Substitutions in a nanobody against a Rikenellaceae Arm DNA-binding domain-containing protein

Target sequence: INAVFRKDRLNNQNAAPVHLRLTQNRKLKHISTGVTLNINEWDFENQRVKGQTPELQALQLRIDTKINDRRRKIKRSEALAVNIGNKNCG

Starting nanobody sequence: EVQLVESGGGLVQPGGSLTLSCAASGFTVRGGLMAWYRQAPGKKRELVAGILDRSSRDYMDSVKGRFTISRDNAKNSVYLQMNSLRAEDTAVYYCATESPSGRYSYNRLSLLWGQGTLVTVSS

Folding the sequences together gives this model.
């Protein structure tokens, strides 16, 4: 799972949404973070918000917590699937 | 009126502990982004710790293992437990949240700030 800046979605102000890209049930999926950034505010090398203003830091925090929340949901689903497959229903 | 009020700052010796509190009024802390920032003299304000939604937390590297952010929805408050304090932790600490109009459409997240509480770590 990782954050991606959707360069294919640039608007006329050179801004685009940041989405989470993940594999769920063996399929690639994009989920909105609700964050839109100018292209020059994204660090493509590290895949994170570039910049140190408190507002930009808060946007990175929102992205990170959406990633962490989604990772928790995936781990719970995987744990449930393992438990169902490991349990003897008899 | 939407407001954040910090408290709990003070003078403490290195190695000591403090608990900062941030009381919110006019909005609910539940389900929102709440964060602590700090600003040392002559330095930029920097993110220290943040908490979102239920229990997702993140910390700057220099405070991991020493600081803990928490939220009490019943008291509409957020806390920062600071342990093993060092001289470099000396700063004014601010509580912040996304403003009610703070949904962001173009890198212009608006933050609502408290007045700040001074933490001094000194022998």
């Amino acid at each position: 799972i990782n954050a991606v800046f959707r360069k294919d979605r640039l608007n006329n102000q050179n801004a685009a949404p940041v989405h989470l890209r993940l594999t769920q049930n063996r399929k690639l999926k994009h989920i909105s973070t609700g964050v839109t950034l100018n292209i020059n505010e994204w660090d493509f090398e590290n895949q994170r918000v570039k910049g140190q203003t408190p507002e930009l830091q808060a946007l990175q925090l929102r992205i990170d917590t959406k990633i962490n929340d989604r990772r928790r949901k995936i781990k719970r689903s995987e744990a449930l699937a393992v438990n169902i497959g490991n349990k003897n229903c008899g | 009126e939407v407001q954040l009020v910090e408290s709990g700052g003070g003078l403490v010796q290195p190695g000591g502990s403090l608990t900062l509190s941030c009381a919110a009024s006019g909005f609910t802390v539940r389900g929102g982004l709440m964060a602590w920032y700090r600003q040392a003299p002559g330095k930029k304000r920097e993110l220290v710790a943040g908490i979102l939604d239920r229990s997702s937390r993140d910390y700057m590297d220099s405070v991991k293992g020493r600081f803990t952010i928490s939220r009490d929805n019943a008291k509409n408050s957020v806390y920062l437990q600071m342990n093993s304090l060092r001289a470099e932790d000396t700063a004014v600490y601010y509580c912040a949240t996304e403003s009610p109009s703070g949904r962001y459409s173009y890198n212009r997240l608006s933050l609502l700030w408290g007045q700040g509480t001074l933490v001094t770590v000194s022998s």

The site on the Arm DNA-binding domain-containing protein was mainly helical, running from Pro54 to Arg72, with a neighbouring strand bearing Thr36. The binder's framework met target Pro54, Gln57 and Leu61, its CDR1 and CDR2 loops lay along the helical surface, and CDR3 reached across to the strand. Numbering is sequential along each chain and follows no antibody scheme, and residues below belong to the binder unless marked as the target's. All structures were modelled, so every binding effect is a prediction and none was measured.

(1) Leu109Ile altered a CDR3 residue that rested against target Glu55 and Leu59. Given this substitution, the model expected essentially unaltered binding, and the starting design remained the running best. Isoleucine kept both contacts, as might suit an isomer of leucine, while Tyr106 gained a backbone hydrogen bond with target Thr36.

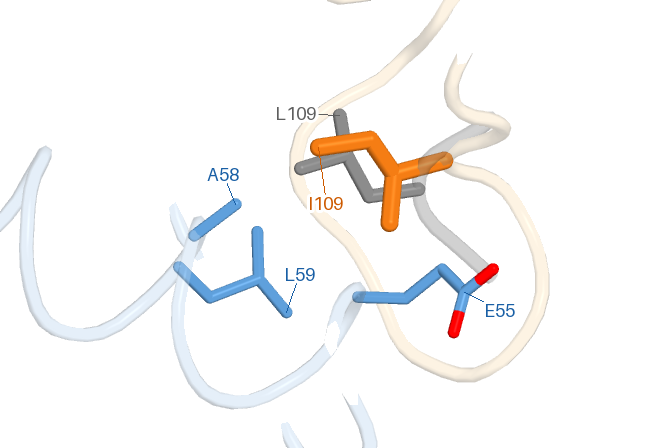
Leu109Ile is shown with the old side chain in gray, the new one in orange, and target Glu55, Ala58 and Leu59 in blue. Dashes in these pictures mark polar contacts in a single prediction; the text goes by what most predictions agree on, which may be fewer bonds.

(2) Leu52Asp replaced a CDR2 leucine lying against target Arg62 and Thr65. With it introduced, binding was predicted to improve greatly, and the variant became the running best. Asp52 hydrogen-bonded to target Thr65, Leu33 reached target Arg62, and Arg54 formed a salt bridge with target Asp69, although near the like-charged target Lys73. A short carboxylate probably suited this polar stretch better than a hydrocarbon.

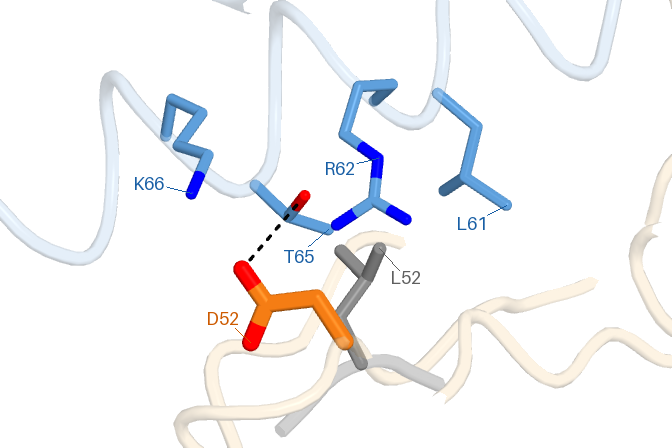
Leu52Asp is shown with target Leu61, Arg62, Thr65 and Lys66.

(3) Ser55Asn + Arg57Lys changed a CDR2 serine that grazed target Arg72 and an arginine whose backbone hydrogen-bonded to target Asn68. The change seemed to do little to predicted binding and was not kept. Asn55 had no persistent contact, and Lys57 retained the bond, presumably because it required only the main chain.

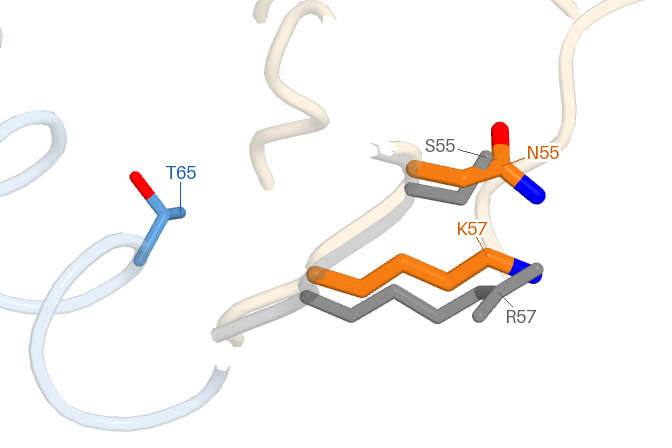
Ser55Asn + Arg57Lys is shown with target Thr65.

(4) Ser55Asn + Arg57Gly + Tyr104Ser changed the same two residues and a CDR3 tyrosine, which contacted target Gly34, Leu59 and Arg62 and hydrogen-bonded to target Thr36 and Arg62. The combination appeared to impair modelled binding and was dropped. Contacts at positions 55 and 57 survived, but Ser104 made no stable ones. Glycine's flexibility or serine's small size may have contributed, though neither was isolated.

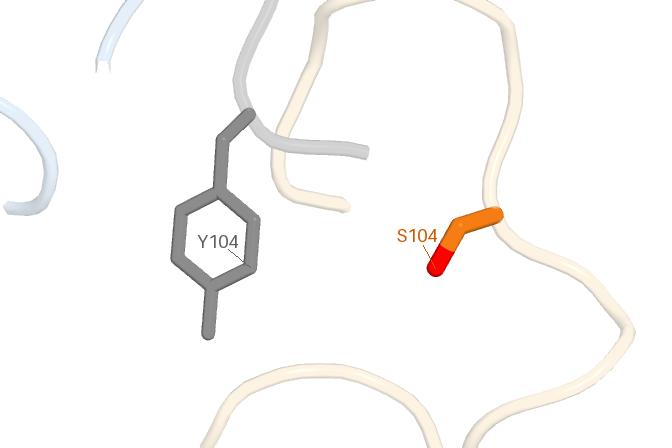
Tyr104Ser is shown with the old binder laid onto the new pose.

(5) Leu109His replaced the CDR3 leucine that now lay against target Leu59. Given this substitution, the model expected greatly diminished binding, and leucine stayed. Histidine only brushed target Pro54, Glu55 and Ala58, suggesting that a flat, polar ring was a poor substitute for aliphatic packing.

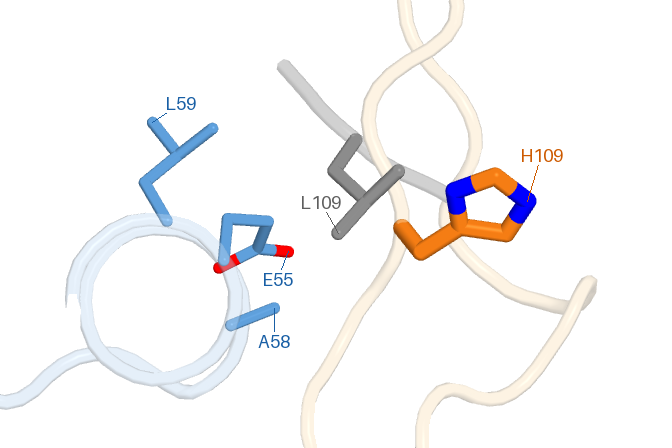
Leu109His is shown with target Glu55, Ala58 and Leu59.

(6) Arg54Tyr + Ser56Thr changed two CDR2 partners of target Asp69, the arginine salt-bridged to it and the serine hydrogen-bonded. With both introduced, binding was predicted to weaken, and neither was kept. Tyr54 merely grazed target Lys66, and Thr56 touched target Thr65, Asn68 and Asp69 without hydrogen bonding. Losing the polar bonds to that aspartate was the likely cost.

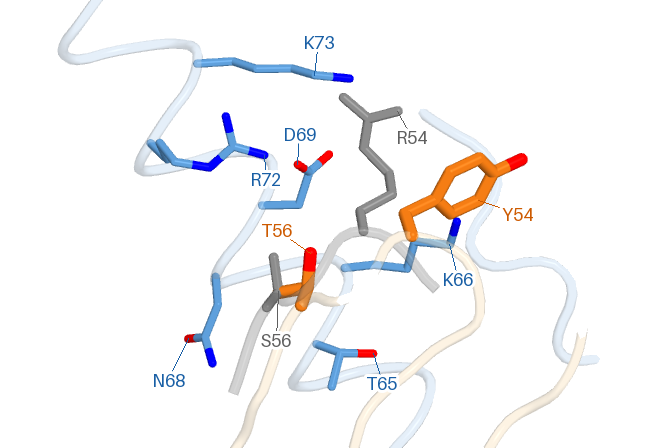
Arg54Tyr + Ser56Thr is shown with target Thr65, Lys66, Asn68, Asp69, Arg72 and Lys73.

(7) Arg54Asp + Ser105Pro reversed the charge facing target Asp69 and replaced a CDR3 serine that lightly touched target Thr36. The change seemed to hurt predicted binding severely and was discarded. The binder could not be placed reliably. Repulsion between the aspartates was plausible, but was not separated from any effect of the proline.

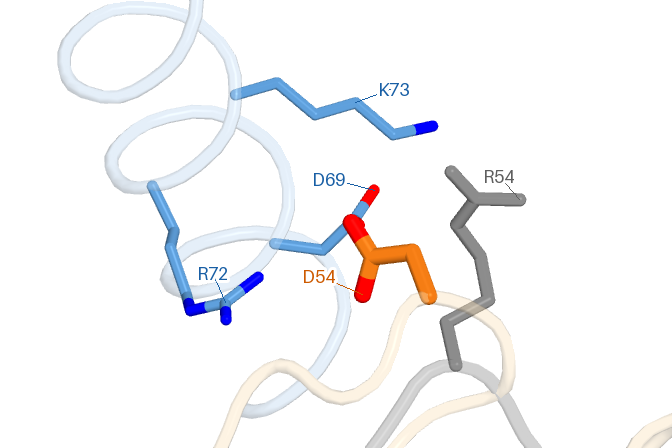
Arg54Asp is shown with target Asp69, Arg72 and Lys73.

(8) Ser101Gly removed a CDR3 side chain with no persistent target contact. It appeared to have little effect on computed binding and was not retained. Glycine was equally uninvolved, and a new salt bridge between Arg108 and target Glu41 brought no evident benefit.

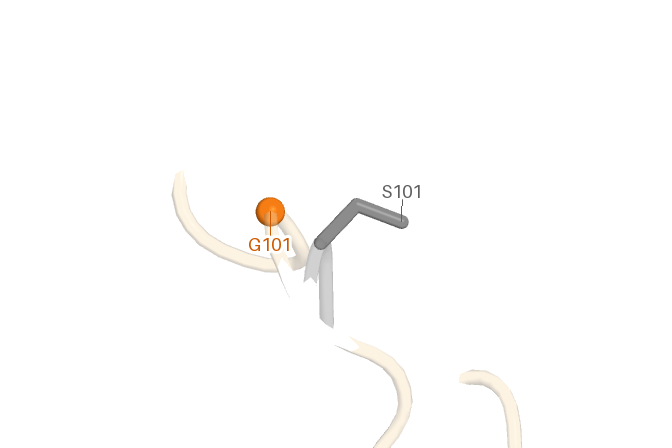
Ser101Gly is shown with no target residue close enough to draw.

(9) Leu111Ala shortened a CDR3 side chain seated against target Pro54 and Glu55. Given this substitution, the model expected sharply diminished binding, and the running best stood. No dependable binding geometry emerged. A methyl group was probably too small to cover this end of the helix.

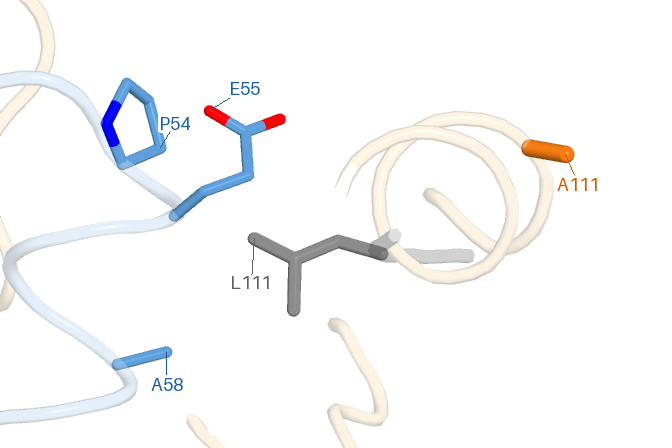
Leu111Ala is laid onto the earlier design's pose beside target Pro54, Glu55 and Ala58.

(10) Tyr104Gln replaced the tyrosine that contacted target Gly34, Thr36, Leu59 and Arg62. With glutamine introduced, binding was predicted to stay about the same, and tyrosine was retained. Gln104 made no lasting contact, so the tyrosine's interactions appeared dispensable, and their loss alone was unlikely to explain variant 4.

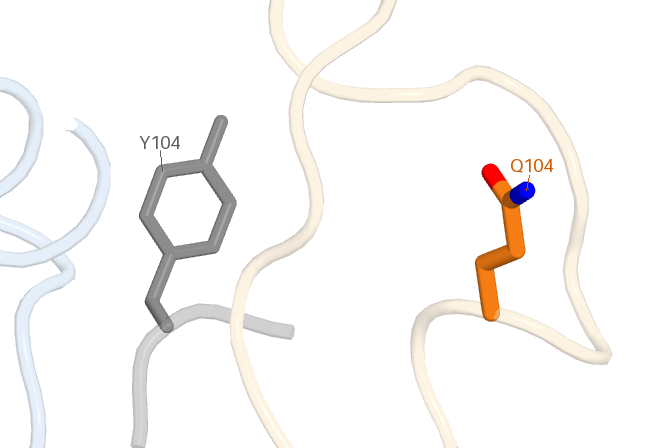
Tyr104Gln is shown with the old binder laid onto the new pose.

(11) Ser56Pro + Glu98Asp changed the serine hydrogen-bonded to target Asp69 and a CDR3 glutamate salt-bridged to target Arg62. The change seemed to hurt modelled binding greatly and was dropped. Asp98 kept its bridge, but Pro56 lay against target Thr65 and Asp69 without hydrogen bonds, and the Arg54 salt bridge disappeared. Proline, which has no hydrogen-bond donor, may have disrupted CDR2, although the shorter acid could also have contributed.

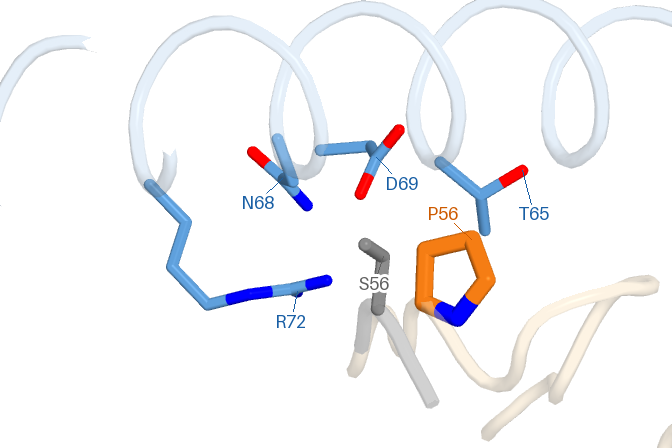
Ser56Pro is shown with target Thr65, Asn68, Asp69 and Arg72.

(12) Asp53Gln + Ser105Leu replaced a CDR2 aspartate salt-bridged to target Arg62 and the serine that skimmed target Thr36. The pair appeared to leave predicted binding much as it was and was not kept. Neither new residue engaged the target steadily. The lost bridge may have been redundant, since Glu98 also paired with that arginine.

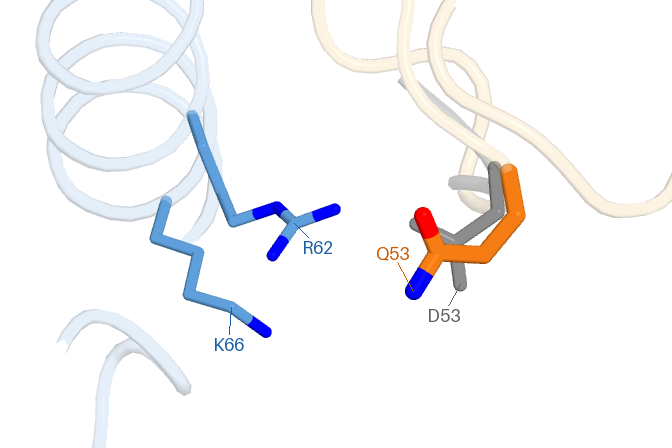
Asp53Gln is shown with target Arg62 and Lys66.

(13) Leu33Trp enlarged a CDR1 residue lying against target Leu61 and Arg62. Given this substitution, the model expected much diminished binding, and leucine stayed. Tryptophan kept those contacts and added target Ala58, but Asp52 lost its hydrogen bond to target Thr65. The bulky ring may have shifted CDR2 on the helix.

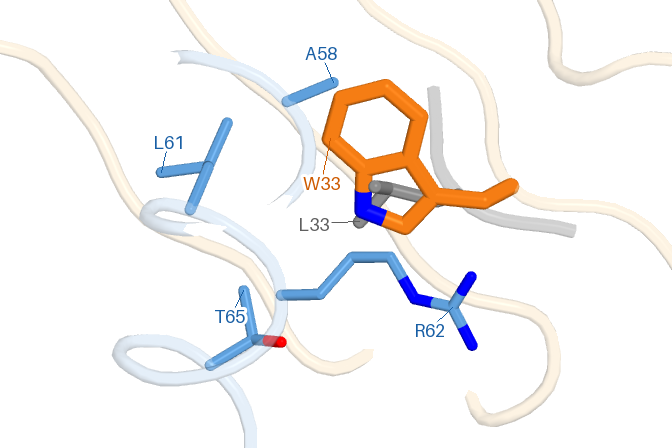
Leu33Trp is shown with target Ala58, Leu61, Arg62 and Thr65.

(14) Gly31Asn + Asp58Ala changed a CDR1 glycine without stable contacts and a CDR2 aspartate that hydrogen-bonded to target Asn68 and lay near target Asp64. With both introduced, binding was predicted to improve, and this became the running best. Asn31 remained unengaged, binder Ala58 settled against target Asp64, and Tyr37 reached target Gln57. Relief of repulsion between the acids was a likely reason, though neither substitution was tested alone.

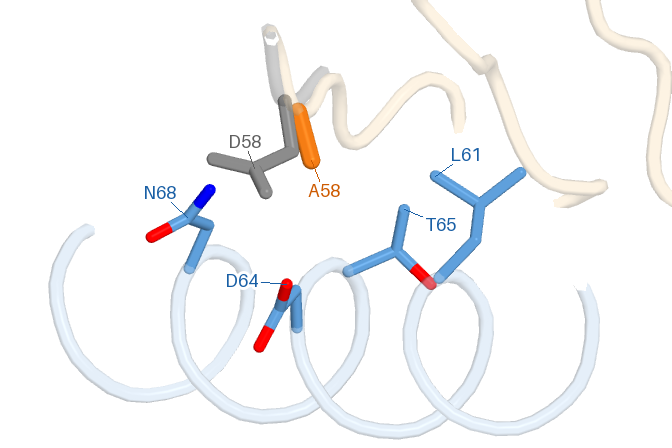
Binder Asp58Ala is shown with target Leu61, Asp64, Thr65 and Asn68.

(15) Arg57Thr + Ser105Pro + Asn107Gly changed the arginine backbone-bonded to target Asn68, a now unengaged serine, and a CDR3 asparagine that grazed target Thr36. The change seemed to do little to computed binding and was not retained. Thr57 kept the bond, Pro105 and Gly107 lacked persistent contacts, and Arg108 gained contacts with target Thr36 and Leu59. The tolerance of proline here pointed toward Arg54Asp as the cause of the loss in variant 7.

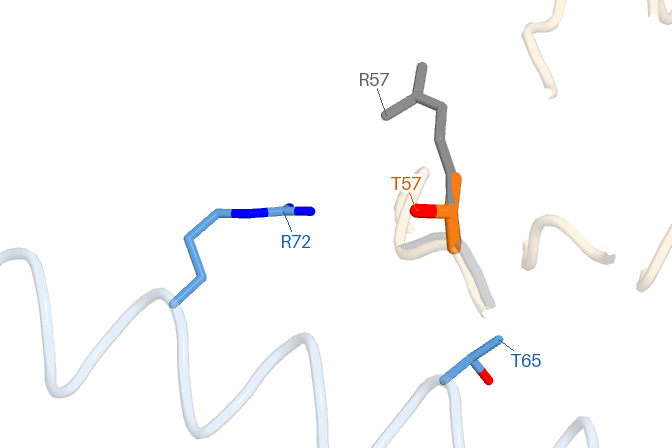
Arg57Thr is shown with target Thr65 and Arg72.

(16) Tyr106Pro replaced a CDR3 tyrosine that hydrogen-bonded to target Asn11 and Gln13 and leaned on target Ala15 and Thr36. It appeared to have no appreciable effect on predicted binding, and the running best stood. Proline made no stable contact, while Leu109 reached target Ala58. The contacts did not clearly explain why so little changed.

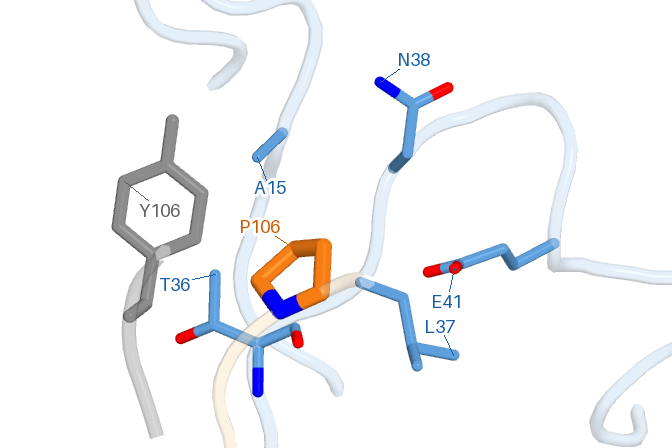
Tyr106Pro is shown with the old binder laid onto the new pose, beside target Ala15, Thr36, Leu37, Asn38 and Glu41.

(17) Tyr106Pro + Asn107Gly + Leu109Ile replaced the same tyrosine and two residues that only brushed target Thr36 and Glu55, respectively. Given these substitutions, the model expected improved binding, and all were carried into the running best. Pro106 grazed target Thr36, whose backbone hydrogen-bonded to Arg108 and the Gly107 backbone. Ile109 nestled against target Ala58, Leu59 and Arg62, while Leu33 lost contact with the last. Each substitution had appeared in a neutral variant, suggesting that here they reshaped the loop jointly.

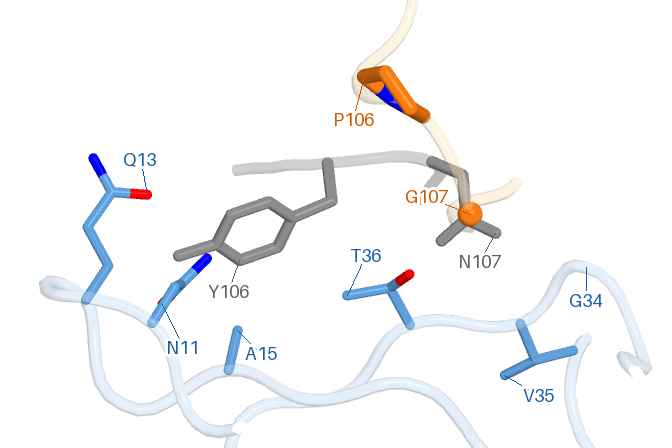
Tyr106Pro + Asn107Gly is shown with target Asn11, Gln13, Ala15, Gly34, Val35 and Thr36.

(18) Leu111Phe replaced the leucine covering target Pro54, Glu55 and Ala58. With phenylalanine introduced, binding was predicted to weaken greatly, and the variant was dropped. The ring touched the same residues, but Gly107 and Arg108 lost their bonds to target Thr36, and Arg108 its salt bridge to target Glu41. The added bulk probably displaced CDR3, outweighing contacts gained elsewhere.

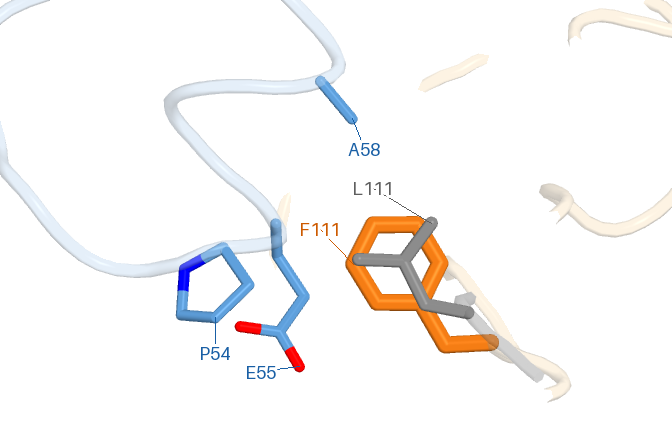
Leu111Phe is shown with target Pro54, Glu55 and Ala58.

(19) Gly50Met + Arg108Trp changed a CDR2 glycine in faint contact with target Leu61 and the arginine bonded to target Thr36 and Glu41. The change seemed to hurt predicted binding severely and was discarded. The modelled complex was too uncertain to interpret. Crowding at position 50, loss of the arginine's polar bonds, or both may have been responsible.

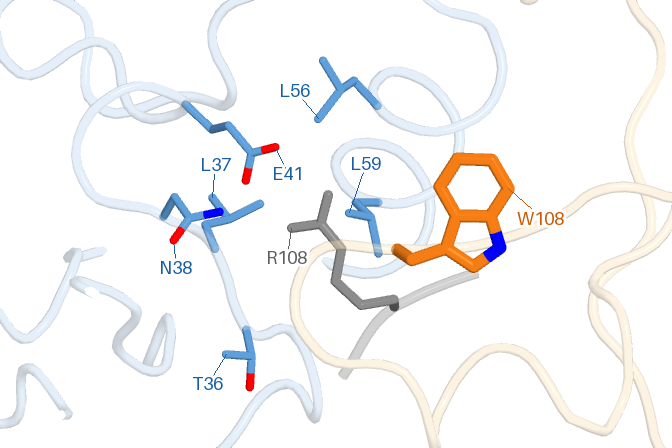
Arg108Trp is laid onto the earlier design's pose beside target Thr36, Leu37, Asn38, Glu41, Leu56 and Leu59.

The best design overall was variant 17, carrying Gly31Asn + Leu52Asp + Asp58Ala + Tyr106Pro + Asn107Gly + Leu109Ile. It had a confidently modelled interface and was predicted to bind far better than the starting nanobody.

Final sequence: EVQLVESGGGLVQPGGSLTLSCAASGFTVRNGLMAWYRQAPGKKRELVAGIDDRSSRAYMDSVKGRFTISRDNAKNSVYLQMNSLRAEDTAVYYCATESPSGRYSPGRISLLWGQGTLVTVSS

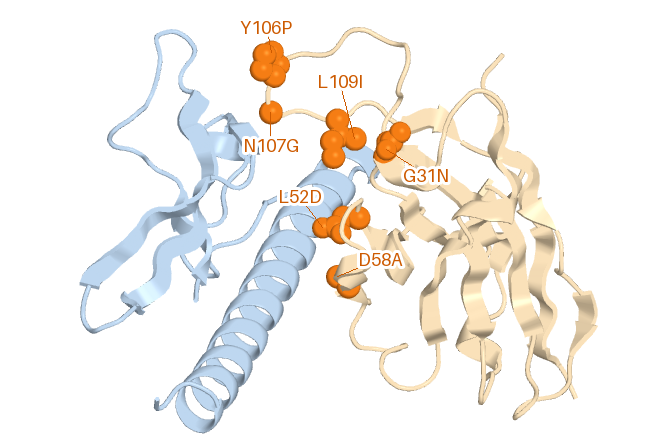
The final complex is shown with the target in pale blue, the binder in pale orange, and side chains that differ from the start as orange spheres.

Against target Pro54 to Arg62, the predictions favored medium-sized aliphatic side chains: leucine at binder positions 33 and 111 and isoleucine or leucine at 109, flanked by the unvaried framework residues Tyr37, Leu47 and Trp113. They disfavored the aromatic rings tried at all three positions, as well as alanine at 111.

Along the polar part of the helix, they favored Asp52 for target Thr65, Arg54 and Ser56 around target Asp69, and a small neutral residue at binder position 58 near target Asp64, while Glu98 paired with target Arg62. Every variant that replaced Arg54 or Ser56 had weaker predicted binding. Position 57 bonded through its backbone and tolerated lysine or threonine.

At the strand, the predictions favored a CDR3 loop with Pro106 and Gly107 that presented its backbone to target Thr36, with Arg108 reaching target Glu41. Either tyrosine at 104 or 106 could be replaced at little predicted cost, so the loop's fit appeared to matter more than its aromatic contacts.